A lone tryptophan sits in a loop at one end of the site considered here, on the regulatory protein RecX from Algiphilus sp. The rest of the site is a helical surface of small hydrophobic and charged residues, together with a loop near the N-terminus. The binder is a helical miniprotein of 63 residues.

Target sequence: MRKPQASRAKRREPLSAKARAVELLTRREHGARELKRKLIAKGLEAEAAEAAVDELAAEGWQSDLRYAQAITRSRARQGYGPRRIAYELVQAGVDAATADEAMRLEDCDWHAIAQDWVQRKQTAPPEDPAAVARLRRKLHGRGFDERIVRSVIAGDDDPSD

Starting binder sequence: MSKLKKLLEEIMEELAKSIPDDPEFRKLYKEFMEALKKGDIKKALKVLRKVVKVYDRRERRRR

Predicted starting complex, target first:
Amino acid sequence: MRKPQASRAKRREPLSAKARAVELLTRREHGARELKRKLIAKGLEAEAAEAAVDELAAEGWQSDLRYAQAITRSRARQGYGPRRIAYELVQAGVDAATADEAMRLEDCDWHAIAQDWVQRKQTAPPEDPAAVARLRRKLHGRGFDERIVRSVIAGDDDPSD
Amino acid sequence: MSKLKKLLEEIMEELAKSIPDDPEFRKLYKEFMEALKKGDIKKALKVLRKVVKVYDRRERRRR
Repeated sequence: MRKPQASRAKRREPLSAKARAVELLTRREHGARELKRKLIAKGLEAEAAEAAVDELAAEGWQSDLRYAQAITRSRARQGYGPRRIAYELVQAGVDAATADEAMRLEDCDWHAIAQDWVQRKQTAPPEDPAAVARLRRKLHGRGFDERIVRSVIAGDDDPSD
Repeated sequence: MSKLKKLLEEIMEELAKSIPDDPEFRKLYKEFMEALKKGDIKKALKVLRKVVKVYDRRERRRR
């Protein structure tokens, strides 16, 4: 029995960029830049990946706004503040206006988020000045603004602003 | 709704051309089409994800 040649149908009909992109979007929201990169990493040509993502965005399958909202929710649950989240979104290729809109739509209570994060790290406020300074730096690094950081360090339950 | 259903049918037909004689695929294809007939888009998407995994598994074996 002759050994069959490599089937042309098997090698000549790879999954299209659109089919790959839809499968990825069924798992979670993706930013346009991330989705394009994943398609290229799967061996699709850059132009095909770009066209597929643009088409899916035009039809509402892909949305940087929904992606930014999902990231905002996820990072807020991890105890990150708005400055850090905005930075991450912009680095991921989401324009600043879209990142700002996403965070406005989610309407997070940033003071409560920062306070919860501190309470998970410590059972009582630190008394040591060096430990207080470290905590202040950590909160700033997590993207909370100075008003929130000051309020949480002081133990204020309801900042005036 | 009809645009989403049409897109999913197009993608599944593309996959069918890529994996024509796989018993696992034939079973999943039936499940997919039945889900679409019922309008159960969530199930249709879950089945589509399984089909792509079958495709990827076959591509790895060819290498």

All structures and binding effects described here are computed, not measured. Substitutions always refer to the binder, and each variant is built on and compared with the baseline, the best design so far.

At the start, the binder's first helix lays L4 and L7 against target W61, I11 against target A19 and V22, and its own L15 against target L15. On its third helix, L45 and R49 meet target T26, V52 and Y55 flank target L15, and D56 forms a salt bridge with target R20.

The interface of I11E/R62N is predicted to be worse than that of the baseline. No reliable pose emerges. Binder R62 has no steady contact to lose, so the likelier cause is the carboxylate that replaces I11 against nonpolar target A19 and V22.

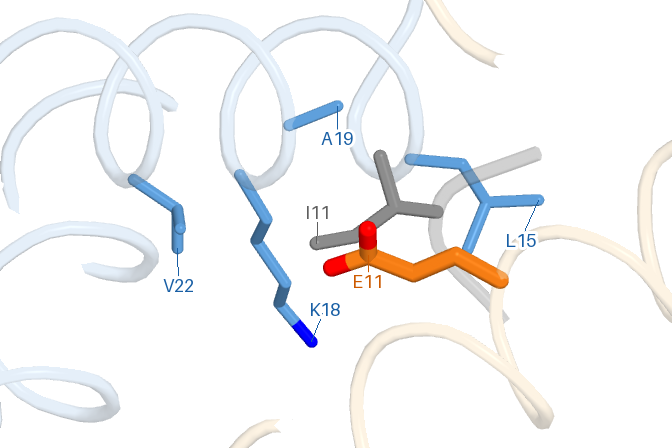
I11E near target L15, K18, A19 and V22, with the old side chain gray, the new one orange and target residues blue. The close-ups each come from a single predicted structure, whose polar contacts are dashed; the text follows the consensus of the predictions, so the two can differ.

Carrying E59Q/R62N, the binder is expected to attach about as firmly as before. Neither original residue holds the target, and afterwards binder Q59 only grazes target P14. The tolerance of R62N here supports blaming I11E for the previous loss.

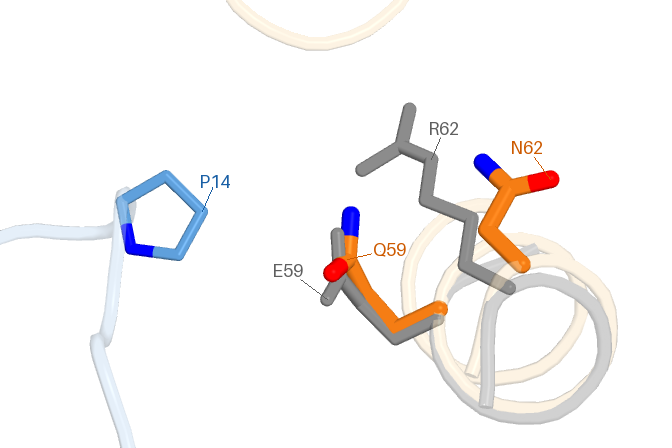
E59Q/R62N and target P14, with the old binder laid onto the new pose.

K17Y/D56W is predicted to be detrimental to binding. The complex cannot be placed with confidence. Binder K17 makes no lasting contact, whereas D56W trades the charged partner of target R20 for a bulky neutral ring, which plausibly explains the decline.

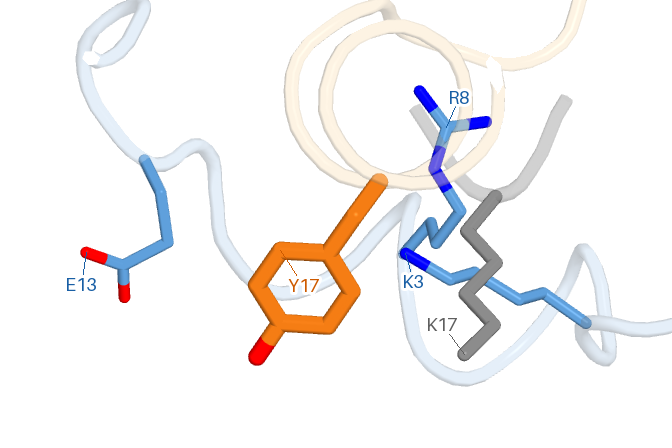
K17Y with target K3, R8 and E13.

With L4Y/K17E/Y55Q/R63P, the modelled interface is likely poorer than the baseline's. The pose is uncertain. Two substitutions fall on contact positions: binder L4 rests on target W61, and Y55 both covers target L15 and hydrogen-bonds to its backbone. Disturbing either could account for the loss.

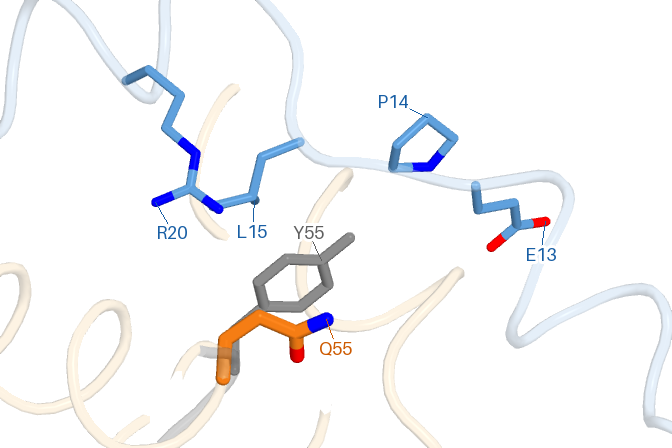
Y55Q laid onto the earlier pose, with target E13, P14, L15 and R20.

A binder bearing D56N/R62Q is expected to hold the target less firmly. It has no dependable pose. Asparagine keeps the shape of aspartate without its charge, and binder position 62 has already tolerated an amide, so the charge facing target R20 appears to matter.

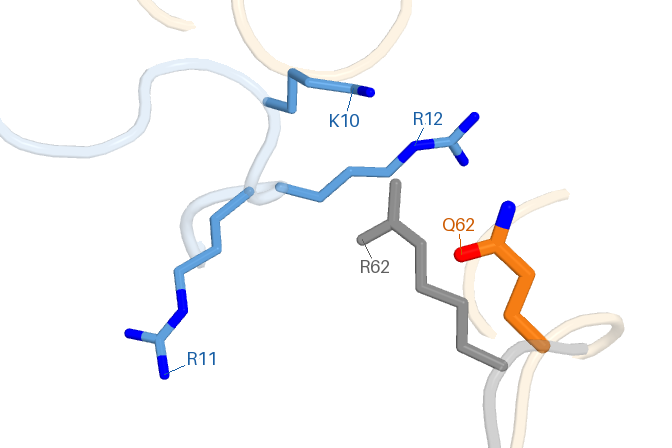
R62Q with target K10, R11 and R12.

Applied to this binder, K53Q/D56R is predicted to harm binding. Again the placement is unresolved. Binder K53 has no stable contact, while D56R would turn the attraction to target R20 into repulsion.

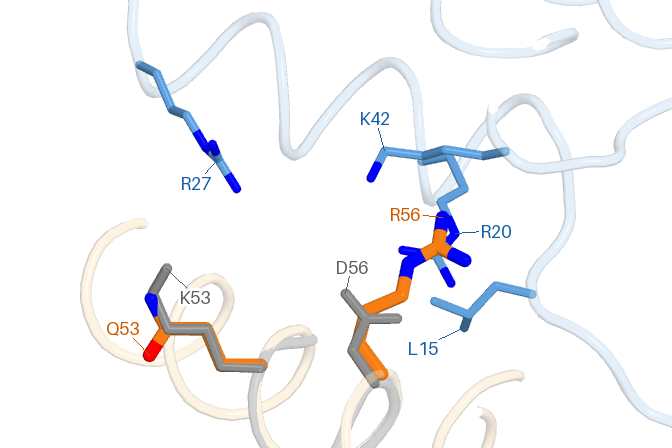
K53Q/D56R laid onto the earlier pose, with target L15, R20, R27 and K42.

For L4K/E59M, the computed interface is far better than the baseline's. Binder K4 lies against target W61 as leucine did, presumably through its methylene chain, and M59 packs against target P14, which glutamate did not hold. The pose shifts, bringing binder L8 and L45 onto target W61 while S18 loses a hydrogen bond to the target E13 backbone. Fuller burial of the tryptophan may explain the gain, though neither substitution can be credited alone. This variant becomes the baseline.

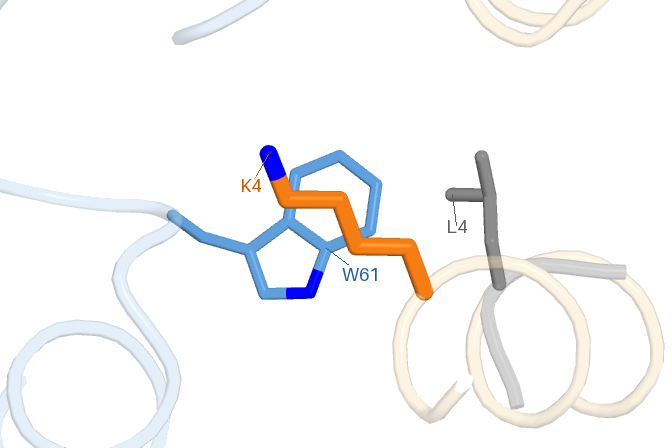
L4K beside target W61.

Carrying L7A/I11L/M12I/M59I, the binder is predicted to attach much less firmly. No convincing pose remains. Alanine shortens the side chain that meets target K18 and W61, and the substitutions at binder positions 11 and 59 reshape those meeting target A19, V22 and P14. All stay nonpolar, suggesting that size and shape matter too.

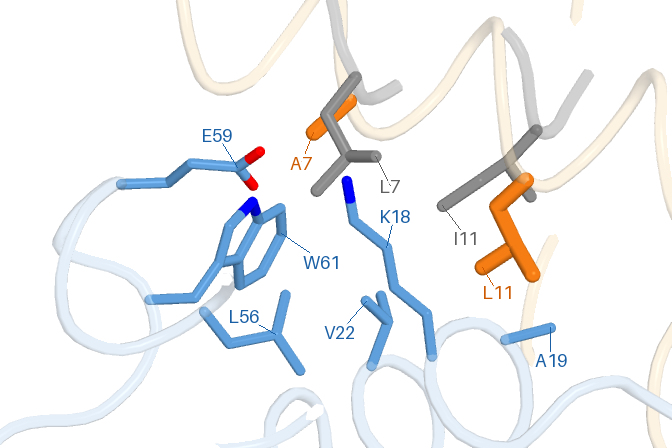
L7A/I11L with target K18, A19, V22, L56, E59 and W61.

E10N/L15Q/V52A/D56N is predicted to be strongly detrimental. Its pose is indeterminate. Binder E10 only brushes target K18, but the other substitutions put a polar group against target L15, shrink the side chain meeting target E23 and remove the salt bridge to target R20. These costs may accumulate.

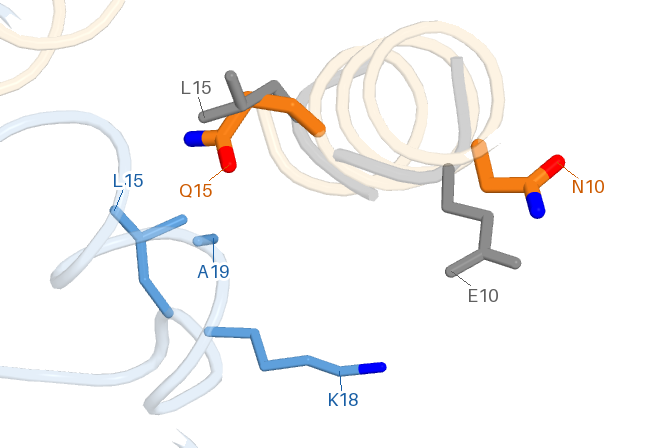
E10N/L15Q laid onto the earlier pose, with target L15, K18 and A19.

The predicted interface of L48Y surpasses that of the baseline. Leucine scarcely reaches target V22, whereas tyrosine packs against target V22 and E23 and hydrogen-bonds to the backbone of target A19. Binder V52 also gains contact with target L15, although E14 loses its hydrogen bonds to target S16. A longer ring with a polar tip seems to fill underused space, and this single substitution is carried forward.

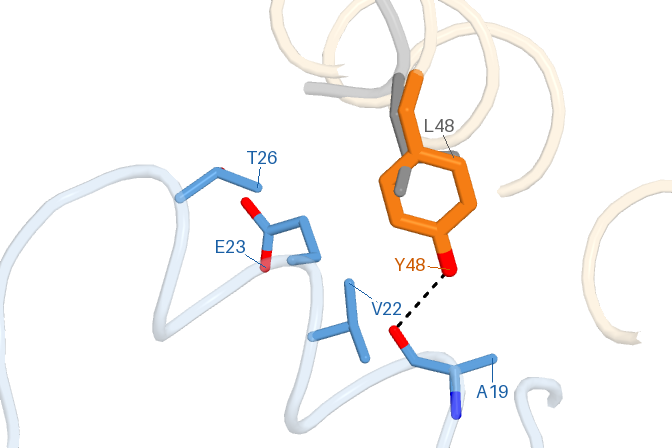
L48Y with target A19, V22, E23 and T26.

With Y55F/R62N, the binder is expected to attach with roughly equal firmness. Phenylalanine gives up the tyrosine's hydrogen bond to the target P14 backbone but still covers target P14 and L15, and binder position 62 remains unengaged. The ring appears to matter more than the hydroxyl. The baseline is unchanged.

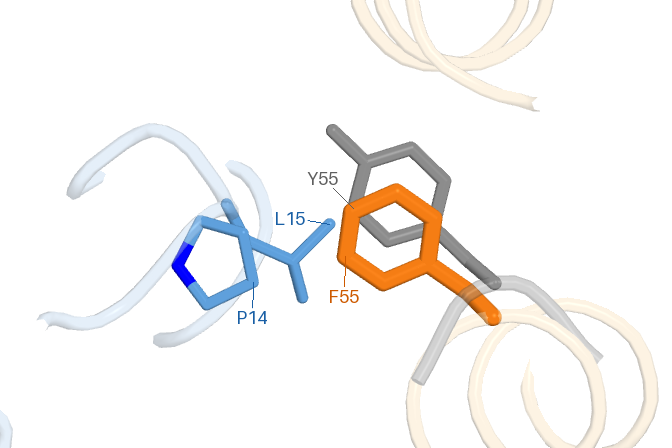
Y55F with target P14 and L15.

I11V/R58W is predicted to be about neutral for binding. In a shifted pose, binder V11 meets target K18 and A19, leaving target V22 to binder L7, and the previously idle position 58 now packs against target R12. Binder E10 gains a salt bridge to target K18, while V52 loses target L15 and Y55 its hydrogen bond. Gains and losses seem to cancel, and neither substitution is kept.

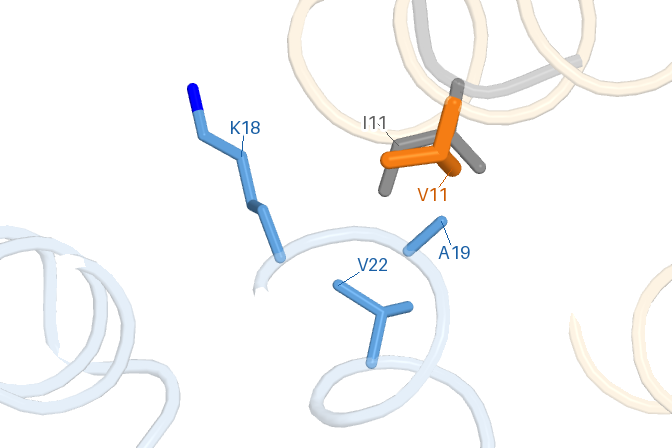
I11V with target K18, A19 and V22, the old binder laid onto the new pose.

For K4G/R49H/D56E/R63L, the modelled interface is far worse than the baseline's. Glycine offers target W61 a backbone hydrogen bond in place of side-chain packing, and binder H49 leaves target T26 for E23 and R27. Binder E56 preserves the bridge to target R20, but R63L removes a hydrogen bond to the target R12 backbone, and binder Y55 loses its own to target P14. Reduced packing on target W61 and T26 is one plausible cause.

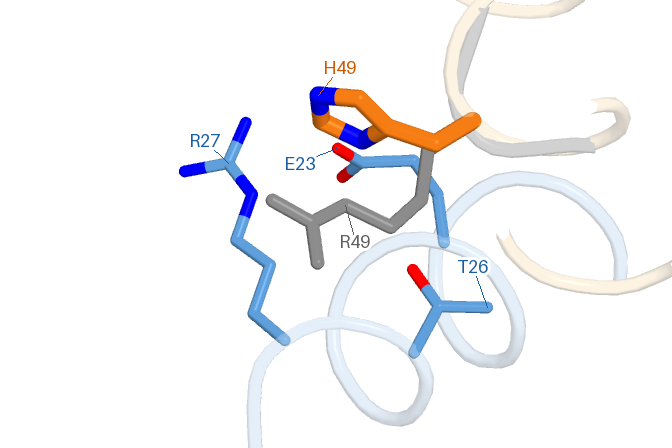
R49H with target E23, T26 and R27, the old binder laid onto the new pose.

Carrying Y48N/Y55E, the binder is expected to attach far more weakly. Binder N48 keeps the hydrogen bond to target A19 but no longer covers V22 and E23, while binder E55 touches target L15 but loses P14. The pose moves, and binder R49 slips off target T26. The surviving hydrogen bond apparently cannot compensate for two missing rings.

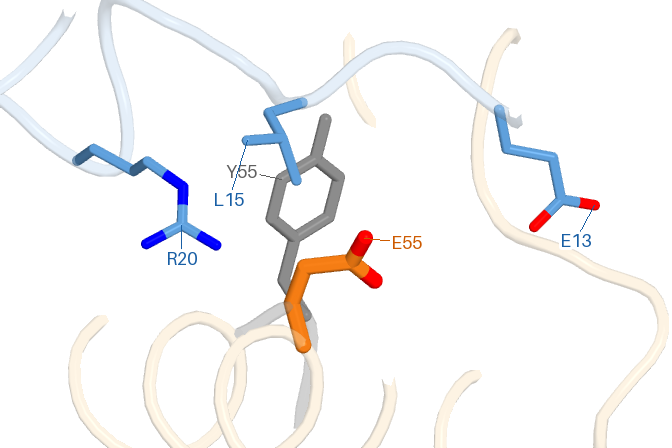
Y55E with target E13, L15 and R20, the old binder laid onto the new pose.

L7K/M59R is predicted to be unfavorable for binding. Binder K7 gives up packing on target K18 and W61 for a hydrogen bond to the target E59 backbone, and binder R59 leaves target P14 to sit near the like charge of target R20. The shifted pose adds hydrogen bonds from binder E14 and S18, but these seem not to repay the lost packing, which includes that of binder L45 on target W61.

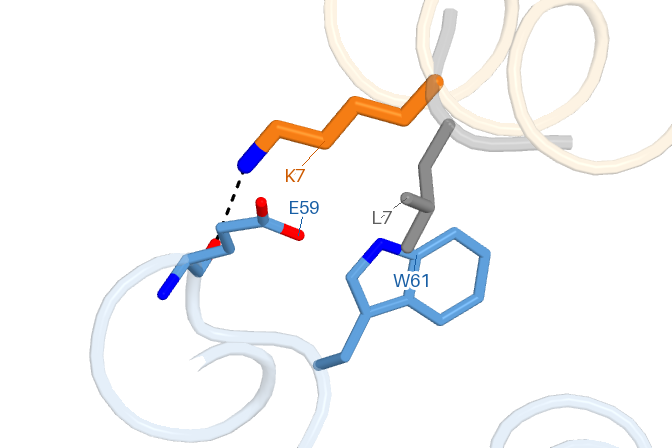
L7K with target E59 and W61, the old binder laid onto the new pose.

The computed interface of K4T/L7F/L8E/R49F falls far below that of the baseline. No trustworthy pose is obtained. Three binder residues around target W61 change together, one becoming acidic, as does the residue resting on target T26. Crowding or buried charge beside the tryptophan is possible, but the effects cannot be separated.

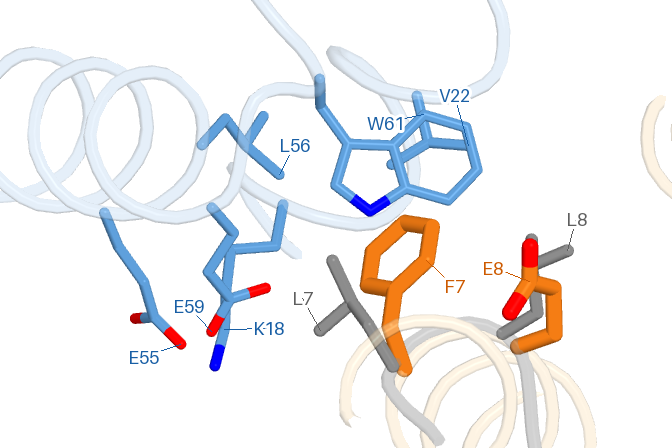
L7F/L8E laid onto the earlier pose, with target K18, V22, E55, L56, E59 and W61.

With K3M/L7T/L45M/R58W, the binder is predicted to attach more firmly. Binder M3 packs against target E59, where lysine had no steady contact. Binder T7 loses target K18 but hydrogen-bonds to target E59 and, unlike K7, stays on target W61. Binder M45 retains target T26 and W61, and W58 only skims target R12. As the pose shifts, binder R49 gains a hydrogen bond to target T26, while Y55 and M59 release target P14. Engaging target E59 without uncovering the tryptophan may underlie the gain, and all four substitutions are kept.

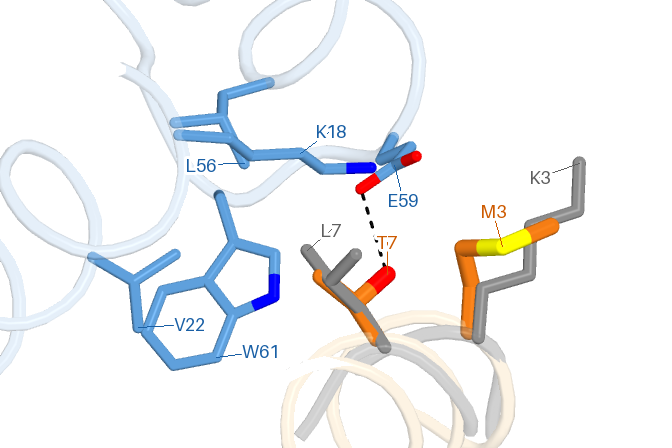
K3M/L7T with target K18, V22, L56, E59 and W61, the old binder laid onto the new pose.

The best design overall is therefore K3M/L4K/L7T/L45M/L48Y/R58W/E59M, which has a confidently modelled interface and is predicted to bind far better than the starting design.

Final binder sequence: MSMKKKTLEEIMEELAKSIPDDPEFRKLYKEFMEALKKGDIKKAMKVYRKVVKVYDRWMRRRR

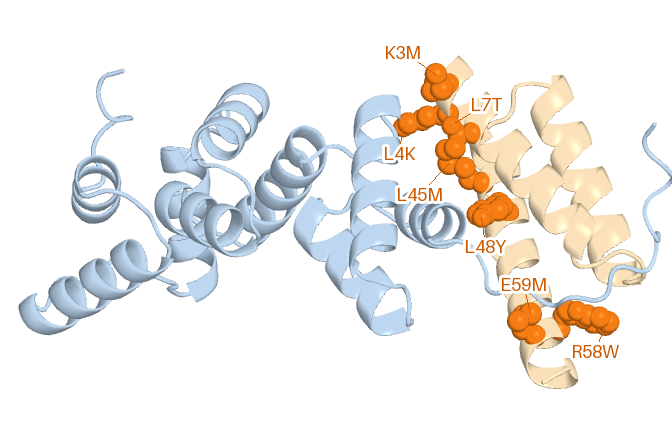
The final complex, with the target pale blue, the binder pale orange and side chains that differ from the start as orange spheres.

The predictions favor a binder that surrounds target W61 with aliphatic surface from positions 4, 7, 8 and 45, as lysine, threonine, leucine and methionine do here, with T7 and M3 also engaging target E59. Along the target helix, they favor isoleucine or valine at binder position 11 and tyrosine at 48, the only gain traced to a single substitution, with R49 reaching target T26. Toward the target's N-terminal loop, they favor hydrophobic residues at binder positions 15 and 52, an aromatic ring at 55, methionine at 59 and aspartate at 56 to pair with target R20. Binder position 62 appears tolerant.

Although the evidence comes from combined substitutions, the predictions disfavor losing the acid at binder position 56, placing charge at 11 or a positive charge at 7 or 59, and exchanging the rings at 48 and 55 for smaller polar groups. Hydrogen bonds appear most useful on this target when they accompany packing and do not replace it.